# Nanobody changes at an acidic and aromatic site on an IS3 family transposase

This site on a bacterial IS3 family transposase posed a mixed chemical problem. A loop and its flanking helices carried many carboxylates, which are costly to strip of water unless given polar partners, right beside aromatic and aliphatic side chains that favor burial. All structures and binding effects described here were computed, not measured.

Target sequence: NTDRPYQKLCTDISEFRYGNYDINHRVYLSPIMDLFSGEIISYNISSHPNMNCVMKPLKEVIQLLKDLPYRTTIHSDQGAQYQSHIWQKELKKNKIFQSMSRKGNCIDNSPMESFFHIMKAEIMDCNYDFKEDLISSMKIWIDYYNNHRIKTKLGGKSPVQYRKLSA

Starting nanobody: QVQLQESGGGLVQPGGSLRLSCAASGFTFSNHAMYWVRQAPEKGLEWVSTITNNGKFTYYKESVKGRFTVSRDNAKNTLYLQMNSLKPEDAAQYYCATGAMIGDKLEIRYRGQGTQVTVSS

Folding the sequences together gives this model.
Amino acid sequence: NTDRPYQKLCTDISEFRYGNYDINHRVYLSPIMDLFSGEIISYNISSHPNMNCVMKPLKEVIQLLKDLPYRTTIHSDQGAQYQSHIWQKELKKNKIFQSMSRKGNCIDNSPMESFFHIMKAEIMDCNYDFKEDLISSMKIWIDYYNNHRIKTKLGGKSPVQYRKLSA
Amino acid sequence: QVQLQESGGGLVQPGGSLRLSCAASGFTFSNHAMYWVRQAPEKGLEWVSTITNNGKFTYYKESVKGRFTVSRDNAKNTLYLQMNSLKPEDAAQYYCATGAMIGDKLEIRYRGQGTQVTVSS
Repeated sequence: NTDRPYQKLCTDISEFRYGNYDINHRVYLSPIMDLFSGEIISYNISSHPNMNCVMKPLKEVIQLLKDLPYRTTIHSDQGAQYQSHIWQKELKKNKIFQSMSRKGNCIDNSPMESFFHIMKAEIMDCNYDFKEDLISSMKIWIDYYNNHRIKTKLGGKSPVQYRKLSA
Repeated sequence: QVQLQESGGGLVQPGGSLRLSCAASGFTFSNHAMYWVRQAPEKGLEWVSTITNNGKFTYYKESVKGRFTVSRDNAKNTLYLQMNSLKPEDAAQYYCATGAMIGDKLEIRYRGQGTQVTVSS
């Protein structure tokens, strides 16, 4: 039970729709959240939910972790991306523990599920005609969430404020 | 046809205030993030501010943060920029625009003809 940044992370993918909401009007957000504060420490937004979508933010996070004197755990669901050889090899290479939720278990209300719910509630109440408009709003909201959204469980601080002031 | 018409520019002394407006038509205004950009003589376009389609989230160039406030009224299809504590370096032609941020650059889809802001000592 440690109370420091970068000890336990979680990740997942969520779909956002725009335009006429058909199969060709979707983008996918793959964030990595630090469970210490709920901060989104890296993310990728892509039209294609492929391995690059999840590997890009992982590689960015690995750079943040390389000088830590202890191993980080990354938690996910049992999505195909996280069961892939590429994902698991990269974690093992960098001495990162992998944890996965049990599939079909609906009782696990993860902080990531809450994050996606709040994000969609606040930015998807209007439509977006173009992919780039939606992506821009997503990036703006994540910046707001990290730096300006006050959380009661953090003593009225944002995730970034909490990380910087908990020293 | 998409139209964006800026207004509210003028001449003001340093420290003064202006409120710019942008009337929009020809598209579903509430489906688009809106941007303010500006251009001083012999300079490129400079992003100033962003407001999301629903009006709930705003973002500003660091040099104007705290002095400028962007807002929108989706029922009136109008975008606003309240500019306070104006400085000579704020003098420029101001445009409202649609588009998207690609990396650190705004890729403009449509913009208006602009309105001139002049700050004289």

Numbering is sequential along each chain, rather than by an antibody scheme. Each mutant was built on the best design so far, called the template, and every change was in the binder.

## Asn54Ser and Lys56Arg

In CDR2, Asn54 hydrogen-bonded to the target's Asp125 and Glu122 backbone and lay against Cys126, while Lys56 formed a salt bridge with Asp125. Under these changes, predicted affinity fell sharply. No reliable binding pose emerged. Arginine kept the charge, so serine's shorter reach was a plausible cause, though neither change was tested alone.

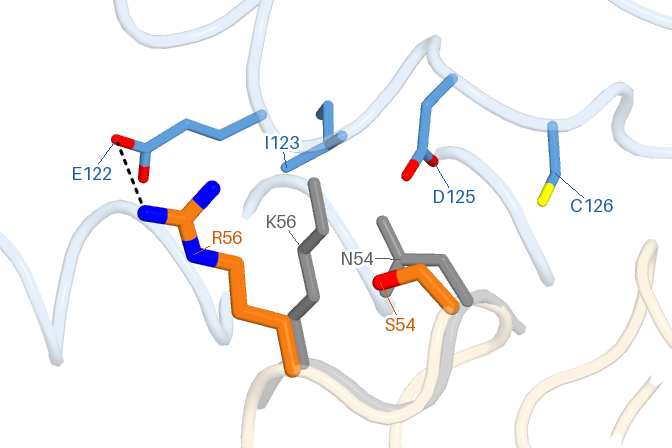
Asn54Ser and Lys56Arg near target Glu122, Asp125 and Cys126, with old side chains gray, new ones orange and target residues blue. The close-ups each come from a single predicted structure, whose polar contacts are dashed; the text counts only contacts that most of the models share.

## Tyr59Asn and Arg109Met

Tyr59 in CDR2 only grazed target Asp143, whereas Arg109 in CDR3 rested on target Phe130 and paired with Asp133. Following these changes, the binder was predicted to bind less tightly. Its placement was uncertain, but methionine could not have kept the salt bridge.

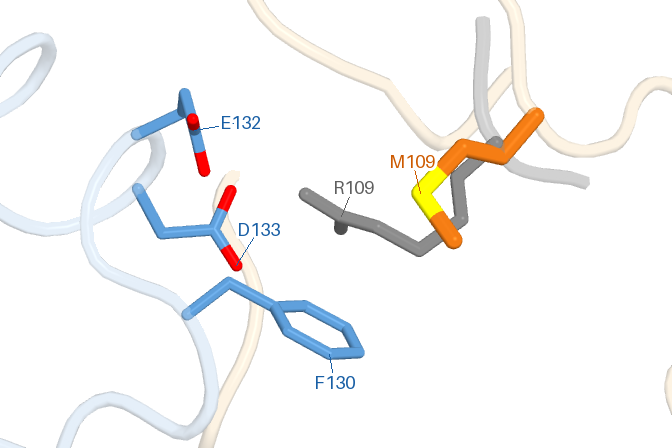
Arg109Met beside target Phe130, Glu132 and Asp133.

## Asn31His and Thr50Leu

Asn31 in CDR1 touched target Asn127 and hydrogen-bonded to Asp129, and Thr50 in CDR2 scarcely reached target Ile140. For this mutant, computed affinity improved greatly, and it became the template. His31 kept the same contacts, while Leu50 now packed against Ile140. That hydrophobic contact seemed the likelier explanation, although the pairing left the credit unresolved.

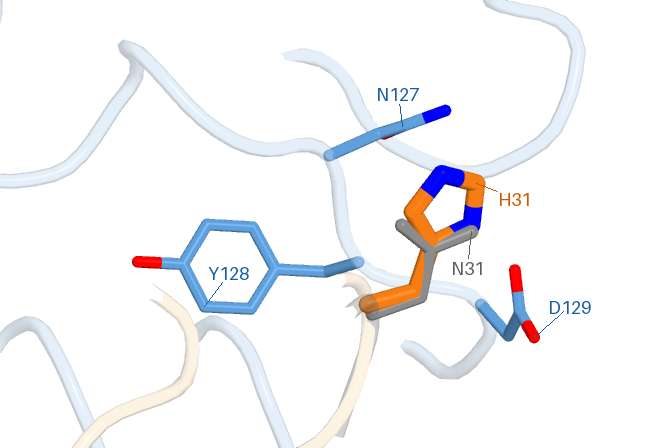
Asn31His beside target Asn127, Tyr128 and Asp129.

## Phe57Asp and Arg109Ile

Phe57 in CDR2 sat against target Glu122, Trp141 and Tyr144, and Arg109 still met target Phe130 and Asp133. Once both were changed, the modelled interaction was severely undermined, leaving no trustworthy pose. The mutant probably suffered from losing both a ring and a salt bridge while bringing negative charge toward an acidic surface.

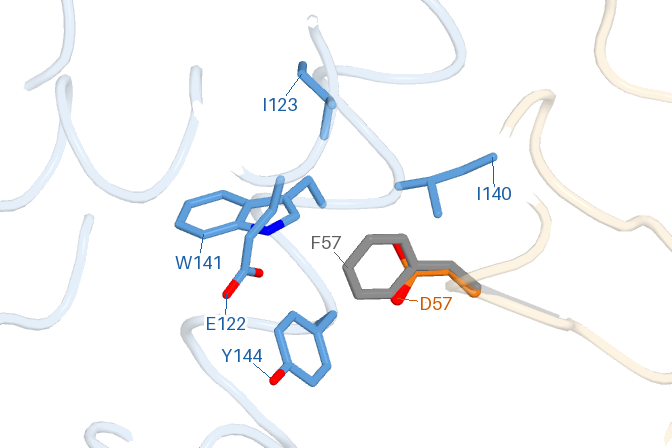
Phe57Asp overlaid on the template's pose, near target Glu122, Trp141 and Tyr144.

## Asn53Val and Asn54Lys

These CDR2 asparagines hydrogen-bonded to the target backbone, Asn53 at Asn127 and Asn54 at Glu122, with Asn54 also engaging Asp125. The mutant was expected to bind far more weakly than the template. It could not be placed reliably. Added positive charge apparently did not substitute for well-positioned amides.

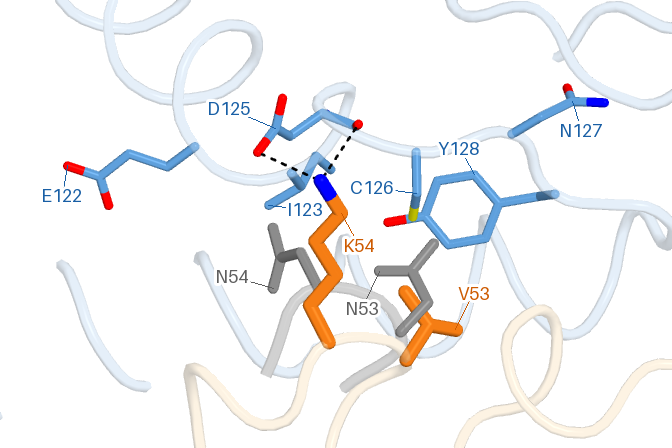
Asn53Val and Asn54Lys near target Glu122, Asp125, Asn127 and Tyr128.

## Phe57Trp and Ala100Asn

Phe57 contacted target Glu122, Trp141 and Tyr144, and Ala100 in CDR3 touched target Glu132. Under this pair, predicted affinity dropped steeply. Yet Trp57 kept those partners, Asn100 still met Glu132, and both Trp57 and the binder's Thr52 gained contact with target Ile140. The contacts did not explain the loss.

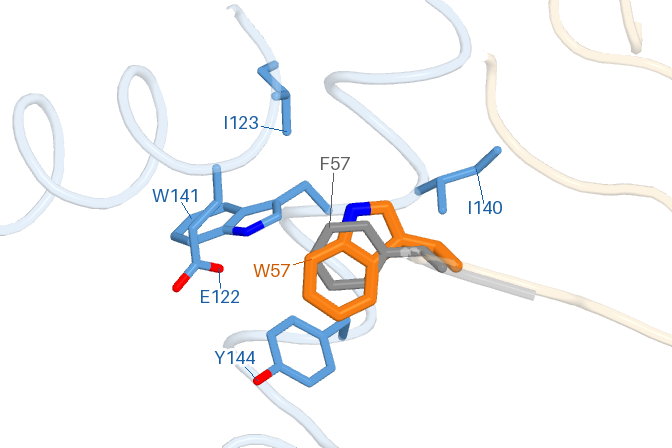
Phe57Trp among target Glu122, Ile140, Trp141 and Tyr144.

## His32Leu and Leu50Phe

His32 in CDR1 hydrogen-bonded to target Asp129 and Asp133 and leaned on Phe130, while Leu50 covered target Ile140. Following these changes, modelled binding was much weaker. Leu32 retained only Phe130, Phe50 still reached Ile140, and the binder's Phe57 lost target Glu122. Depriving the carboxylates of a partner probably hurt, and the bulkier Phe50 may have shifted the fit.

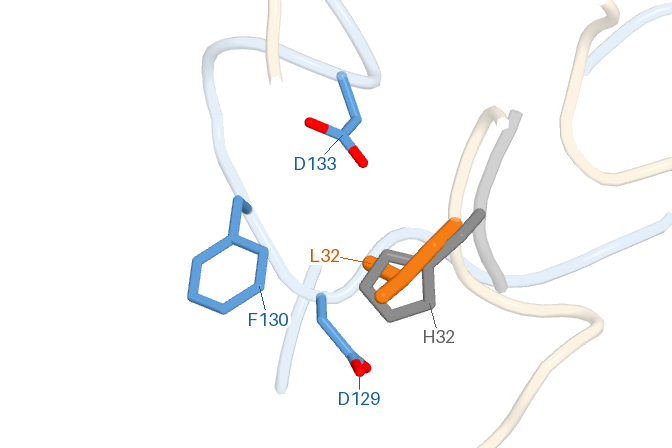
His32Leu beside target Asp129, Phe130 and Asp133.

## His31Leu and Phe57Gly

His31 hydrogen-bonded to target Asp129, and Phe57 lay against target Trp141 and Tyr144. For this mutant, predicted affinity declined greatly, and no dependable pose was found. Leucine's side chain could not hydrogen-bond and glycine offered nothing to pack, so both patches probably suffered.

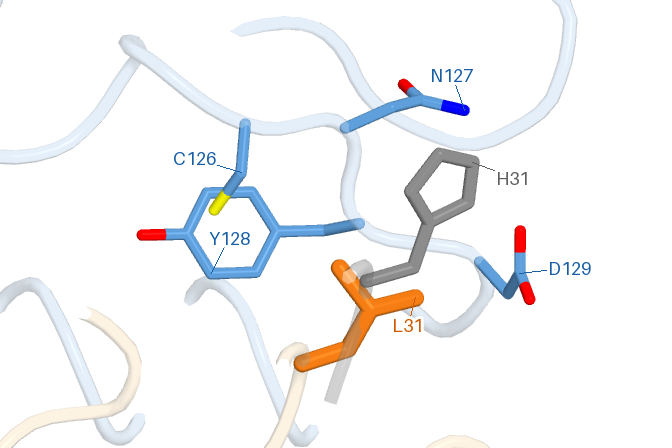
His31Leu near target Asn127, Tyr128 and Asp129.

## Phe57Trp and Tyr59Phe

Phe57 occupied the target's aromatic patch, and in this template Tyr59 touched target Ile140 and hydrogen-bonded to its backbone. Once these changes were made, the computed interaction weakened. Trp57 added target Ile123 and Ile140 to its contacts, while Phe59 kept the packing without the hydrogen bond. The missing hydroxyl may have mattered, and again a mutant with tryptophan's broader contacts failed to come out ahead.

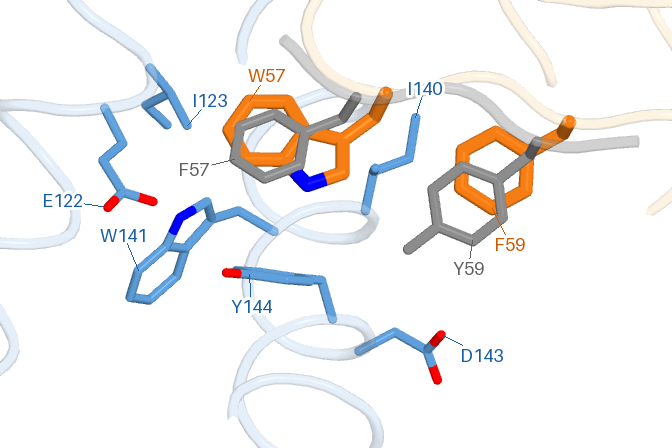
Phe57Trp and Tyr59Phe near target Ile123, Ile140, Trp141 and Tyr144.

## Ser30Trp and His32Lys

Ser30 in CDR1 brushed target Cys126 and Asn127, while His32 bridged target Asp129 and Asp133. The expectation for this mutant was much weaker binding than the template's. Its pose was unresolved. Lysine may have lacked histidine's geometry despite a suitable charge, or tryptophan may have crowded the target loop.

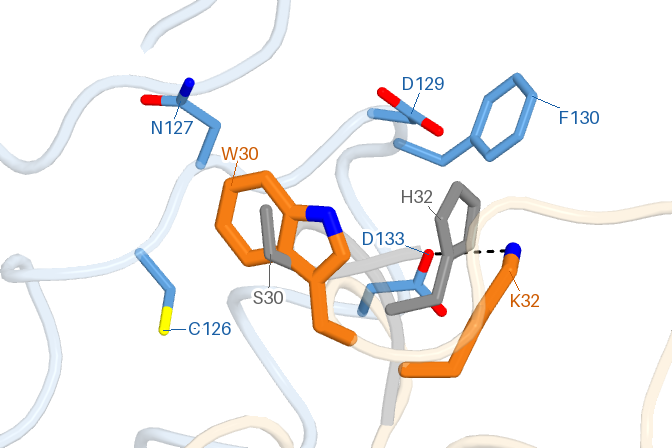
Ser30Trp and His32Lys near target Cys126, Asn127, Asp129 and Asp133.

## Tyr35Gly and Asn54Tyr

Tyr35 in CDR1 made marginal contact with target Ser136, and Asn54 held target Glu122 and Asp125. Under these changes, computed affinity went down sharply, with no convincing pose. Tyrosine probably could not reproduce asparagine's compact hydrogen bonding, and glycine may have loosened the nanobody's own structure.

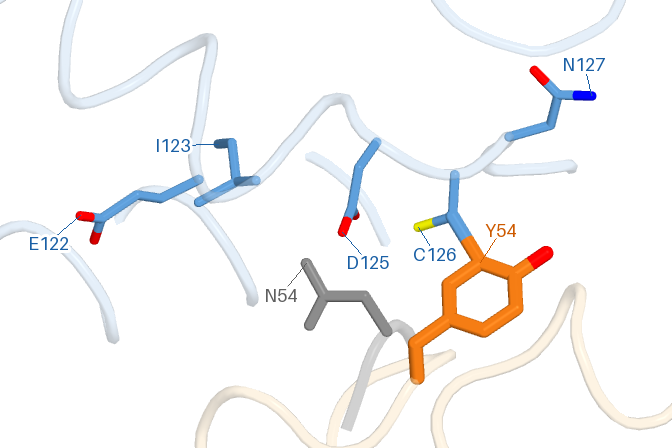
Asn54Tyr beside target Glu122, Asp125 and Cys126.

## His32Arg and Asn53Trp

His32 engaged target Asp129, Phe130 and Asp133, while Asn53 nestled against target Cys126 and Tyr128 and bonded to the Asn127 backbone. Following these changes, the binder was predicted to hold far less tightly. No clear pose emerged, perhaps because the replacements were too large for these polar contacts.

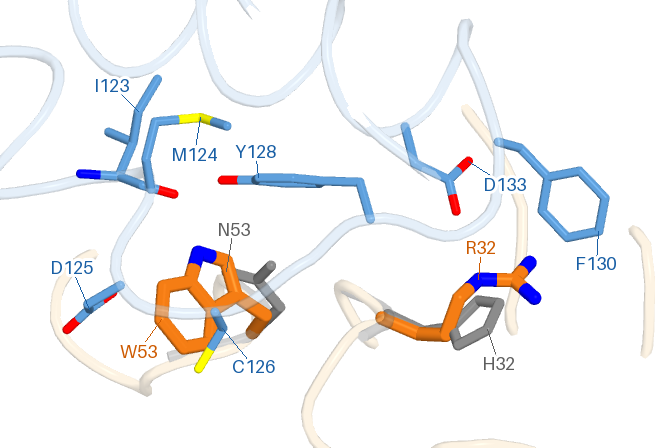
His32Arg and Asn53Trp overlaid on the template's pose, near target Cys126, Tyr128, Phe130 and Asp133.

## Tyr59Trp and Ile102Leu

Tyr59 hydrogen-bonded to the target's Ile140 backbone, and Ile102 in CDR3 skimmed target Glu132. For this mutant, modelled affinity declined. Leu102 packed against Glu132, but Trp59 left Ile140 and only grazed target Asp143. That loss plausibly outweighed any gain in CDR3.

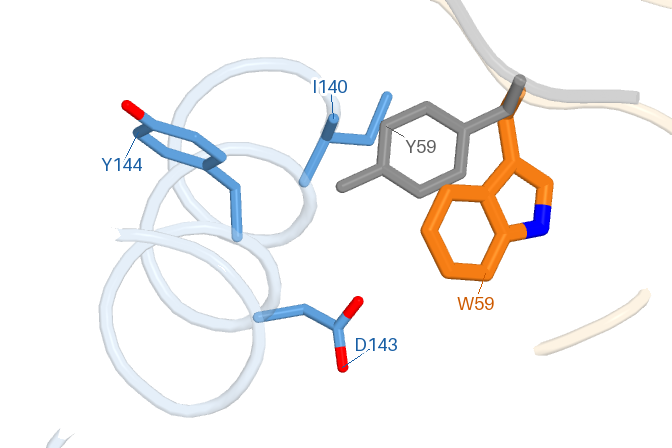
Tyr59Trp near target Ile140, Asp143 and Tyr144.

## Phe57Val and Arg109Met

Phe57 rested on target Glu122, Trp141 and Tyr144, and Arg109 paired with target Asp133. Once both were replaced, the predicted interaction was badly weakened, and the binder's position was uncertain. Hydrophobicity alone apparently could not stand in for the ring and the charge together.

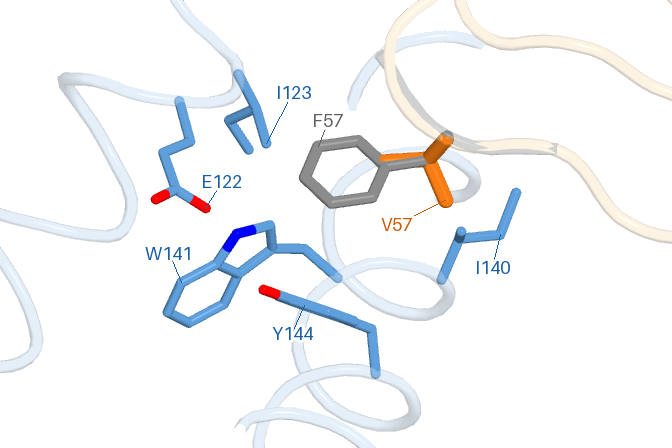
Phe57Val overlaid on the template's pose, near target Glu122, Trp141 and Tyr144.

## His31Asn and Ala33Asn

His31 touched target Asn127 and hydrogen-bonded to Asp129, while Ala33, also in CDR1, had no consistent target contact. This mutant was expected to bind more tightly than the template, and replaced it. The restored Asn31 kept those contacts and added a backbone-to-backbone hydrogen bond with Asp129. Asn33 formed hydrogen bonds with target Asp133 and Ser137. This wider polar network probably helped, though neither change was isolated.

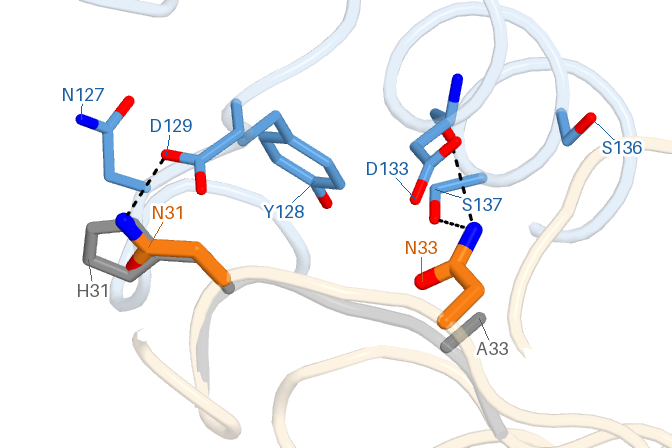
His31Asn and Ala33Asn near target Asn127, Asp129, Asp133 and Ser137.

## Thr50Leu and Ala33Asn in the complex

The best design differed from the start only by Thr50Leu and Ala33Asn. It had a confidently modelled interface and was predicted to bind far better than the starting nanobody.

Final sequence: QVQLQESGGGLVQPGGSLRLSCAASGFTFSNHNMYWVRQAPEKGLEWVSLITNNGKFTYYKESVKGRFTVSRDNAKNTLYLQMNSLKPEDAAQYYCATGAMIGDKLEIRYRGQGTQVTVSS

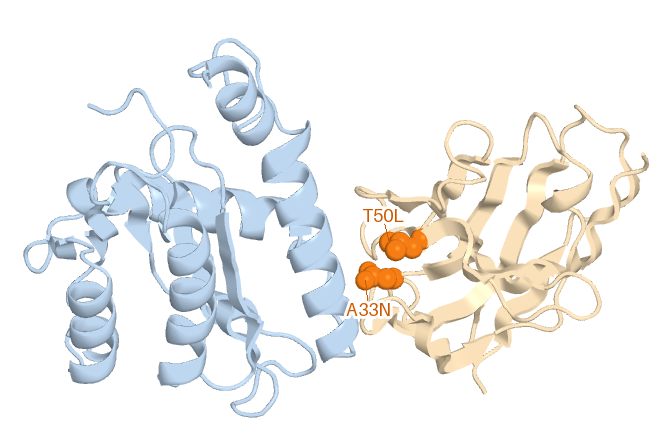
The final complex, with the target pale blue, the binder pale orange and the Ala33Asn and Thr50Leu side chains as orange spheres.

## What this target wanted

Along the target's acidic stretch, the predictions favored compact hydrogen-bonding side chains: the binder's His32, Asn33, Asn53 and Asn54, with asparagine or histidine at position 31. They also favored keeping Lys56 and Arg109, which formed salt bridges with target Asp125 and Asp133, respectively.

On the hydrophobic side, they favored Leu50 against target Ile140 and Phe57 against target Trp141 and Tyr144. No mutant replacing the binder's Tyr59 improved, although it was not among the final design's main contacts.

The predictions argued against trading the compact polar residues for bulky, greasy or long cationic ones, removing Arg109's charge, or making position 57 smaller, larger or acidic. Because the changes came in pairs, each of these single-position preferences remained an inference.